# Fitting a nanobody to the helices of FliS

A helical surface poses an awkward chemical problem for a binder. Most of its backbone hydrogen bonds are already satisfied, so recognition depends largely on side chains, and greasy ones sit close to charged ones. A binder has to cover the former without stranding the latter away from water.

The target here is the flagellar secretion chaperone FliS from Hydrogenibacillus, and the binder is a nanobody. All structures are computed, and every effect comes from comparing predicted interfaces, with nothing measured.

Target sequence: MYGGAMQYRMNQVLTAPPEELVLLLYDAAIKSGRQAVRAIAERDFAAANDRLIHMQEVLAALIRGLDLERPPARELYQLYDFMTRHLIAANLKKDAQNVQDVLALLEDLRETWAQAIRLARAEGAADRAAAPDDRRA

Starting nanobody: EVQLQASGGGLVQPGGSLRLSCAASGITVSNYWNSWYRQAPGKQREVVATIFQKGFATYQDSVEGRFTISRDMAKNTVYLQMNSLKPEDTAVYFCNAVMIPRSDDDYWGQGTQVTVSS

This is the structural model for those sequences.
Amino acid sequence: MYGGAMQYRMNQVLTAPPEELVLLLYDAAIKSGRQAVRAIAERDFAAANDRLIHMQEVLAALIRGLDLERPPARELYQLYDFMTRHLIAANLKKDAQNVQDVLALLEDLRETWAQAIRLARAEGAADRAAAPDDRRA
Amino acid sequence: EVQLQASGGGLVQPGGSLRLSCAASGITVSNYWNSWYRQAPGKQREVVATIFQKGFATYQDSVEGRFTISRDMAKNTVYLQMNSLKPEDTAVYFCNAVMIPRSDDDYWGQGTQVTVSS
């Protein structure tokens, strides 16, 4: 059983559309990573540890959500596993650079995912435009 | 009507190099995650390298530092540069394109044989 805050996020995330779910998880990990970098700079290593563990928990949730029979789950698994191992090393060394490297990857992933959602929505809007829809302005 | 054409395989001695090409039609490669997979005889197909939309790339541990995935947007083509080849790299190589976030369909090229033999 996850902690209370993580349980609440998981329940909220499970009721969101699947593509928005992934964006929420990326945003949570990015926020925690930025907080960890600040904590390391301030030598607040208890806070850094807490934020880095939260990032790992978010990555674990992303991994658990993968259906490995469906692409691109295998590629995502390798990437999430790489990030998890990199964050563990960052926490052992209290190395902000390793956290920043993972942050850059998460931000690129988030942008990639958001762009894919925009393309899918444009395709869906084209489908709806082909069908009658008389909603008044 | 989506077509991925993989080519560039061959026979090479250990330490040699090959460049695989995956020419795409019916899709724009930059809208997809593009991967190279390989399958050795009697083994499961495995992902070797992936290039993401923004150009970040991931590699299987056994090939990192030796292989480079890249793409040419003008030619709509994905490449795998394979250097310092080893007999363990012998496999049929396949290119793959998948659209995020919902990917019930991915696209596969025909296999191209790479044989590394002393």

Positions are numbered sequentially along each chain, with no antibody numbering scheme. Each variant is made from the working design, the best so far, and compared with it. The starting nanobody has no reliable placement on FliS, so its contacts are unknown.

## Q to N at position 53, F to I at position 56

Both mutations fall in CDR2, shortening an amide and swapping an aromatic ring for a branched chain. The modelled interaction gets weaker, and the pair is dropped. The placement remains uncertain, so contacts cannot explain the loss.

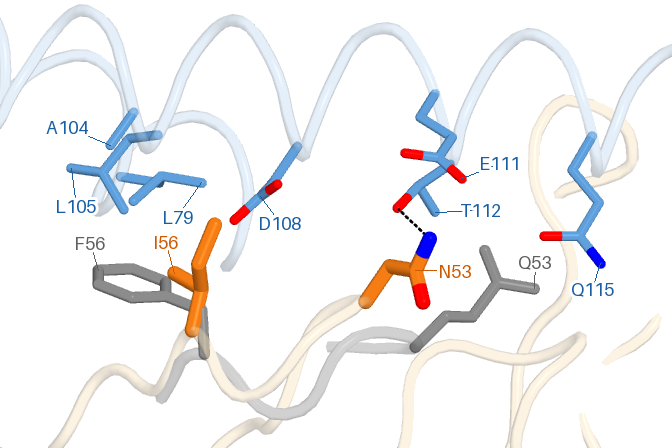
Q53N and F56I with target residues including L79, L105, D108 and T112; old side chains are gray, new ones orange and target residues blue. Dashes in these pictures mark polar contacts in a single prediction; the description keeps to bonds found in a majority of the models.

## F to G at position 52

This mutation removes a CDR2 side chain altogether. It is predicted to be damaging and is discarded. Glycine offers less surface and a floppier backbone, but without a dependable complex either explanation is a guess.

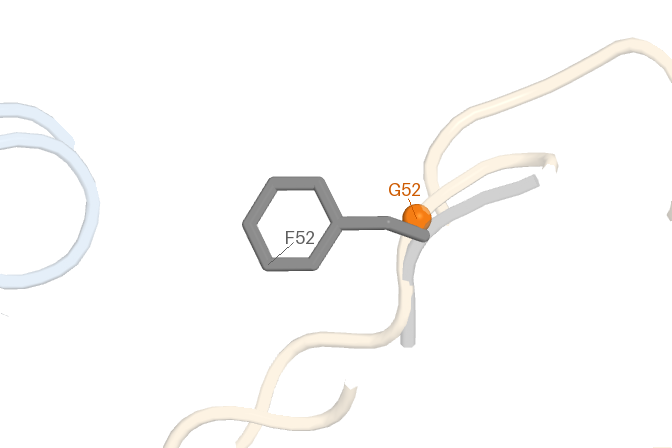
F52G, with the old binder laid onto the new pose and no target residue close enough to draw.

## Q to F at position 53, R to K at position 102

CDR2 gains a ring, while CDR3 trades one positive side chain for another. The pair is predicted to be tolerated, with no gain and still no settled placement. The starting design stays.

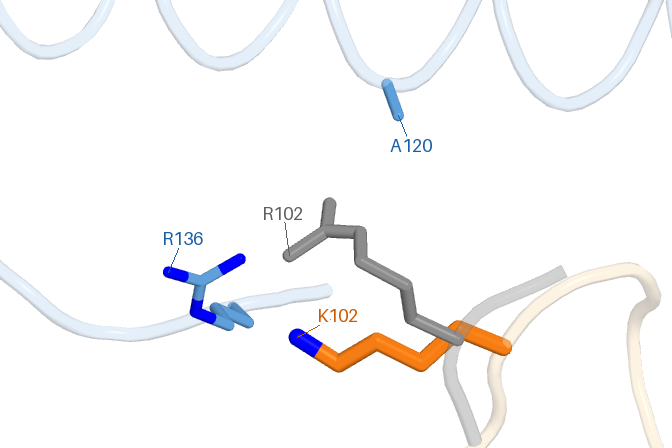
R102K with target residues A120 and R136.

## T to D at position 58

A negative charge replaces a small, neutral CDR2 residue. This variant is expected to be a weaker binder and is set aside. Its position on FliS is too uncertain to show why.

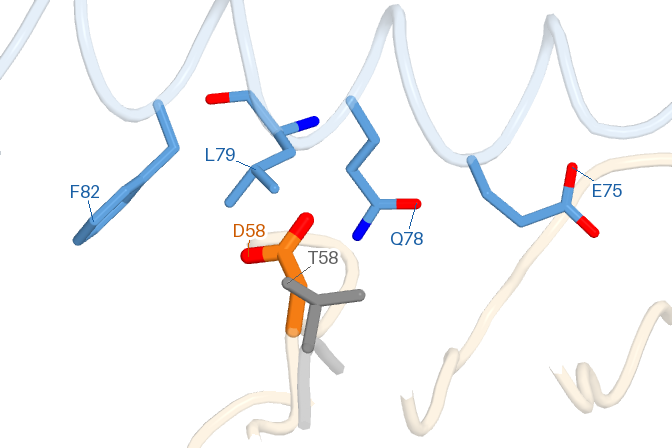
T58D with target residues E75, Q78, L79 and F82.

## S to N at position 35, D to W at position 104

A CDR1 serine becomes an amide, and a CDR3 acid becomes a large aromatic. The modelled interaction weakens, so neither is kept. No trustworthy contacts emerge to account for it.

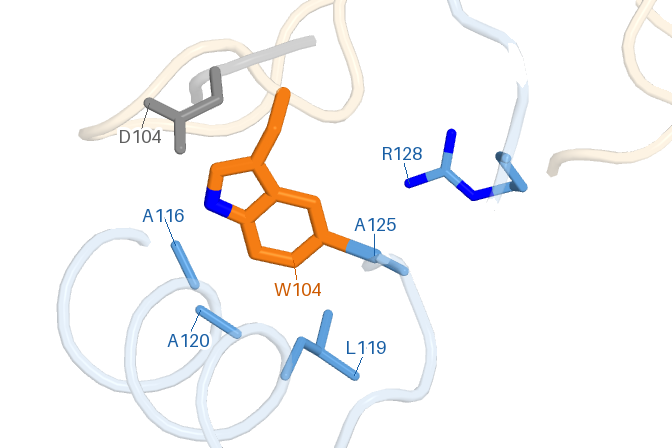
D104W with target residues including A116, L119 and A120, the old binder laid onto the new pose.

## F to Y at position 52

This mutation adds a hydroxyl to the CDR2 ring. It is predicted to be advantageous, and the variant becomes the working design.

The nanobody now has a credible placement. Its Y52 hydrogen-bonds to the backbone of target E75 and rests against target L79. The ring probably covers the leucine while the hydroxyl fixes its orientation, a combination that neither phenylalanine nor glycine offers.

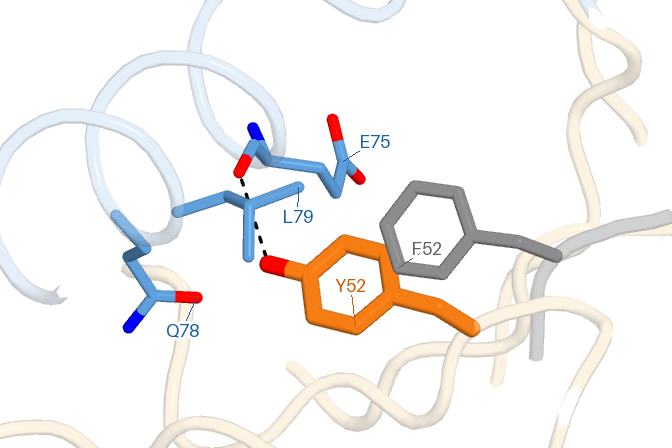
F52Y with target residues E75, Q78 and L79.

## T to Q at position 58

In the working design, binder T58 hydrogen-bonds to target Q78 and lies against both Q78 and L79. Glutamine is polar too, but longer.

The modelled interaction gets much weaker, the placement becomes unreliable, and T58 stays. Together with the aspartate result, this suggests that the spot suits strongly polar groups poorly.

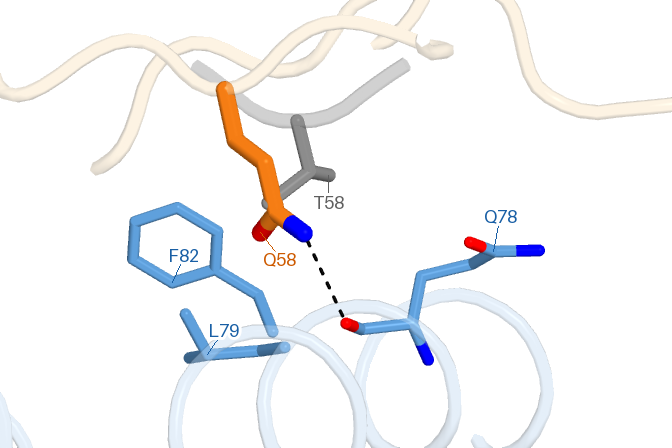
T58Q with target residues Q78, L79 and F82.

## T to Y at position 50, D to R at position 106

Binder T50, in CDR2, touches target E75 and hydrogen-bonds to Q78. Binder D106, in CDR3, sits against target P71.

The variant is expected to be a far weaker binder and is dropped. It no longer docks convincingly. Tyrosine may crowd the threonine's space, or the charge reversal may disturb CDR3, but the two effects cannot be separated.

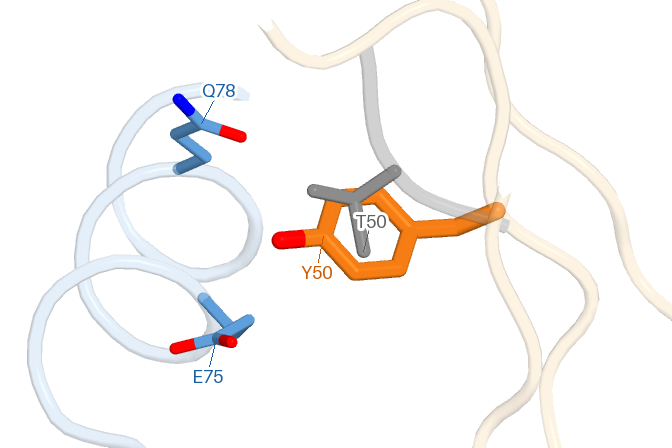
T50Y with target residues E75 and Q78.

## Y to W at position 52

Binder Y52 bonds to the backbone of target E75 and covers L79. Tryptophan offers a larger ring system with a differently placed hydrogen-bond donor.

The swap is predicted to be severely damaging, so tyrosine remains. The defined placement disappears. Of the residues tried here, tyrosine seems to be the only one with both suitable size and a donor that reaches the backbone.

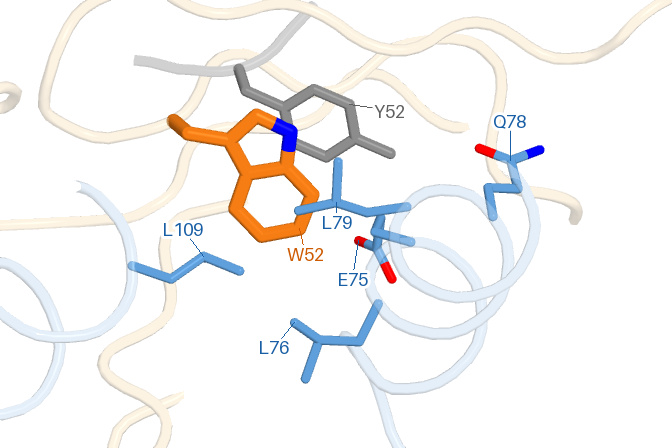
Y52W with target residues including E75, Q78 and L79.

## T to L at position 58, P to L at position 101

Binder T58 contacts target Q78 and L79, with a hydrogen bond to the former. Binder P101, in CDR3, lies against target W113 and A116.

The modelled interaction gets much stronger, and both leucines enter the working design. L58 gives up the hydrogen bond but keeps both neighbors and reaches target F82. L101 extends the proline's contacts to target I117, while binder I100 loses touch with target P72.

Greater hydrophobic coverage is the likely reason, and it fits the poor showing of aspartate and glutamine at position 58. Neither leucine can take the credit alone.

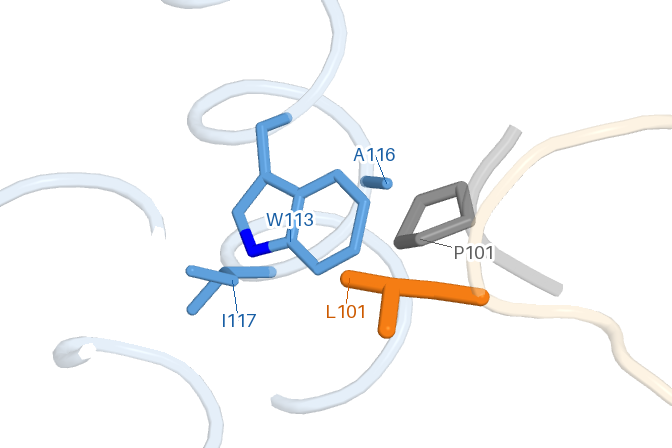
P101L with target residues W113, A116 and I117.

## L to T at position 58, I to V at position 100

Binder L58 spans target Q78, L79 and F82, while I100 in CDR3 meets target W113 and A116. Both replacements are smaller.

This variant is expected to be a weaker binder and is not kept. T58 recovers its bond to Q78 but loses F82, and V100 keeps W113 while exchanging A116 for T112. The restored bond apparently cannot offset the reduced nonpolar surface, though either mutation could be responsible.

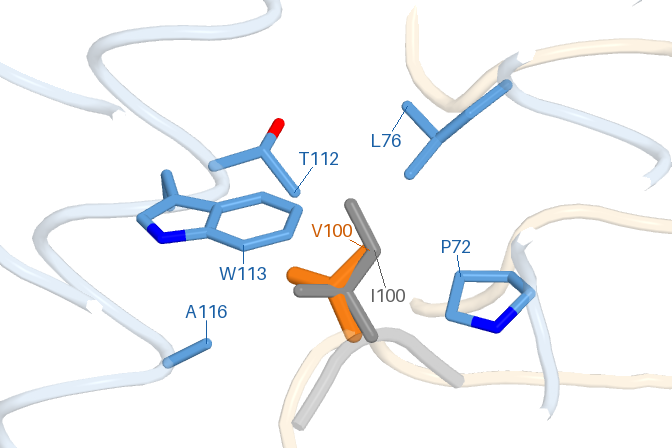
I100V with target residues including T112, W113 and A116.

## N to D at position 31

Binder N31, in CDR1, makes no consistent contact with FliS. Aspartate is predicted to be tolerated without helping, and the working design stands. D31 also fails to engage the target, which probably explains why its charge matters so little.

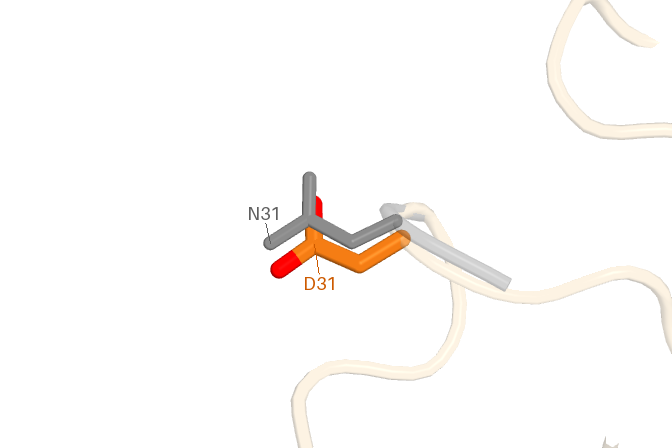
N31D, with no target residue close enough to draw.

## I to L at position 100

Binder I100 leans on target W113 and A116, and leucine rearranges the same atoms. The modelled interaction is essentially unchanged, so isoleucine stays. L100 keeps W113 and trades A116 for P72 and T112, suggesting that this pocket accepts either shape.

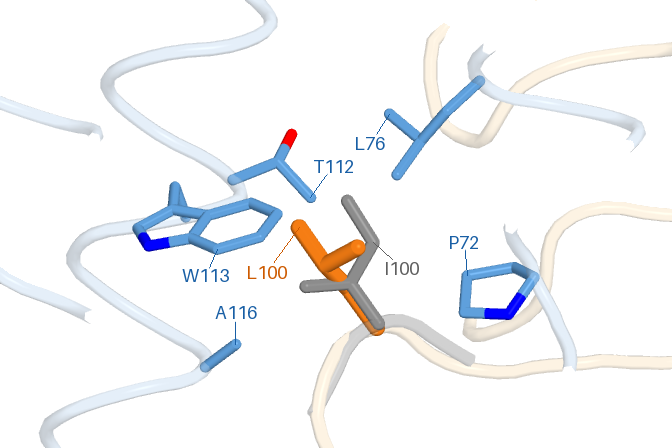
I100L with target residues including P72, T112, W113 and A116.

## Q to S at position 53, L to A at position 101

Binder Q53 only grazes target T112, whereas L101 covers target W113, A116 and I117.

Shrinking both is predicted to be tolerated, though it brings no gain and is not adopted. S53 brushes target D108 and T112, and A101 retains only A116. The contacts don't explain why that loss costs so little. It hints that position 58 mattered more in the double-leucine gain, although the serine could be compensating.

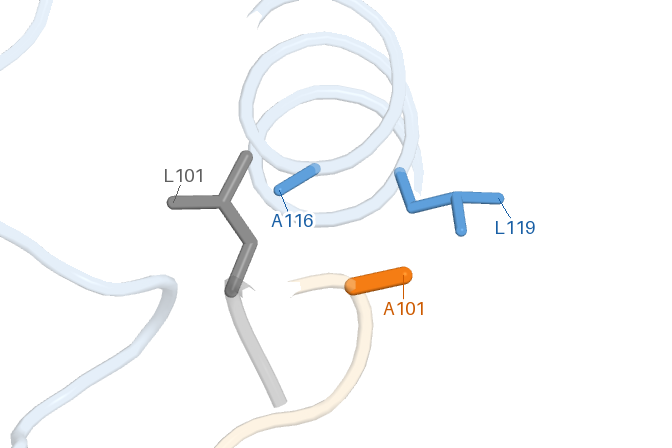
L101A with target residues A116 and L119, the old binder laid onto the new pose.

## M to R at position 99, I to L at position 100

In CDR3, binder M99 has no lasting contact with FliS, and I100 still touches target W113 and A116.

The modelled interaction gets stronger, and both mutations are kept. R99 just skims target P72, while L100 nestles against target L76, T112 and W113. Leucine alone made no difference, so the gain likely comes from arginine or from the pairing. Arginine's faint contact does not explain it.

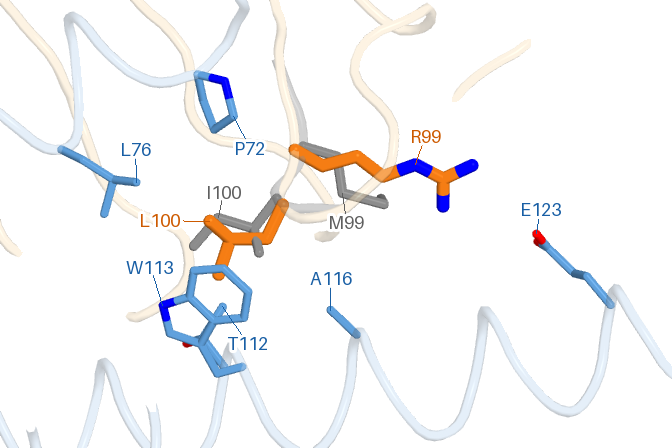
M99R and I100L with target residues including P72, L76, T112 and W113.

## The final design

That last variant is the best overall, carrying Y52, L58, R99, L100 and L101. It is expected to be a much stronger binder than the starting nanobody, and its interface is predicted with confidence.

Final sequence: EVQLQASGGGLVQPGGSLRLSCAASGITVSNYWNSWYRQAPGKQREVVATIYQKGFALYQDSVEGRFTISRDMAKNTVYLQMNSLKPEDTAVYFCNAVRLLRSDDDYWGQGTQVTVSS

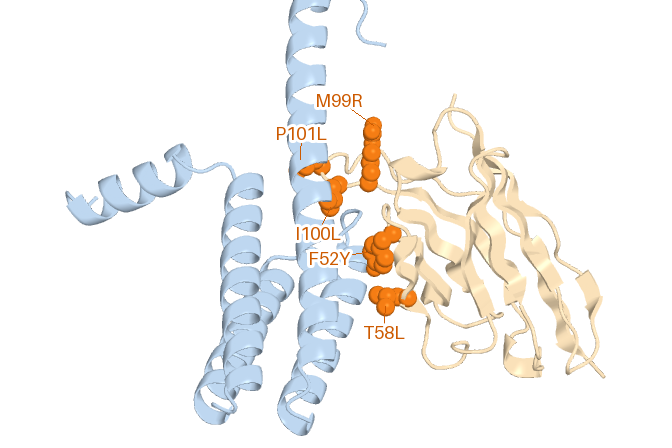
The final complex, with FliS in pale blue, the nanobody in pale orange and side chains that differ from the start as orange spheres.

## What FliS wants from a binder

The predictions favor hydrophobic coverage of the helices, with a few well-placed polar contacts. In CDR2, they favor tyrosine at position 52, which bonds to the target's E75 backbone and to Q78 while covering L79. Leucine at position 58 joins binder F56 over target L79 and F82.

In CDR3, position 100 suits leucine or isoleucine against target W113, and arginine at position 99 is favored alongside the leucine. Binder L101 reaches target A116 and I117, though its bulk may be dispensable.

Several unchanged residues complete the modelled interface, although their importance was not isolated. Binder W33 covers target P72, E75, L76 and L109. Binder Y37 and T50 hydrogen-bond to target E75 and Q78 respectively, and binder R102 forms a salt bridge with target E123.

The predictions argue against glycine or tryptophan at position 52, aspartate or glutamine at position 58, and tyrosine at position 50 combined with arginine at position 106.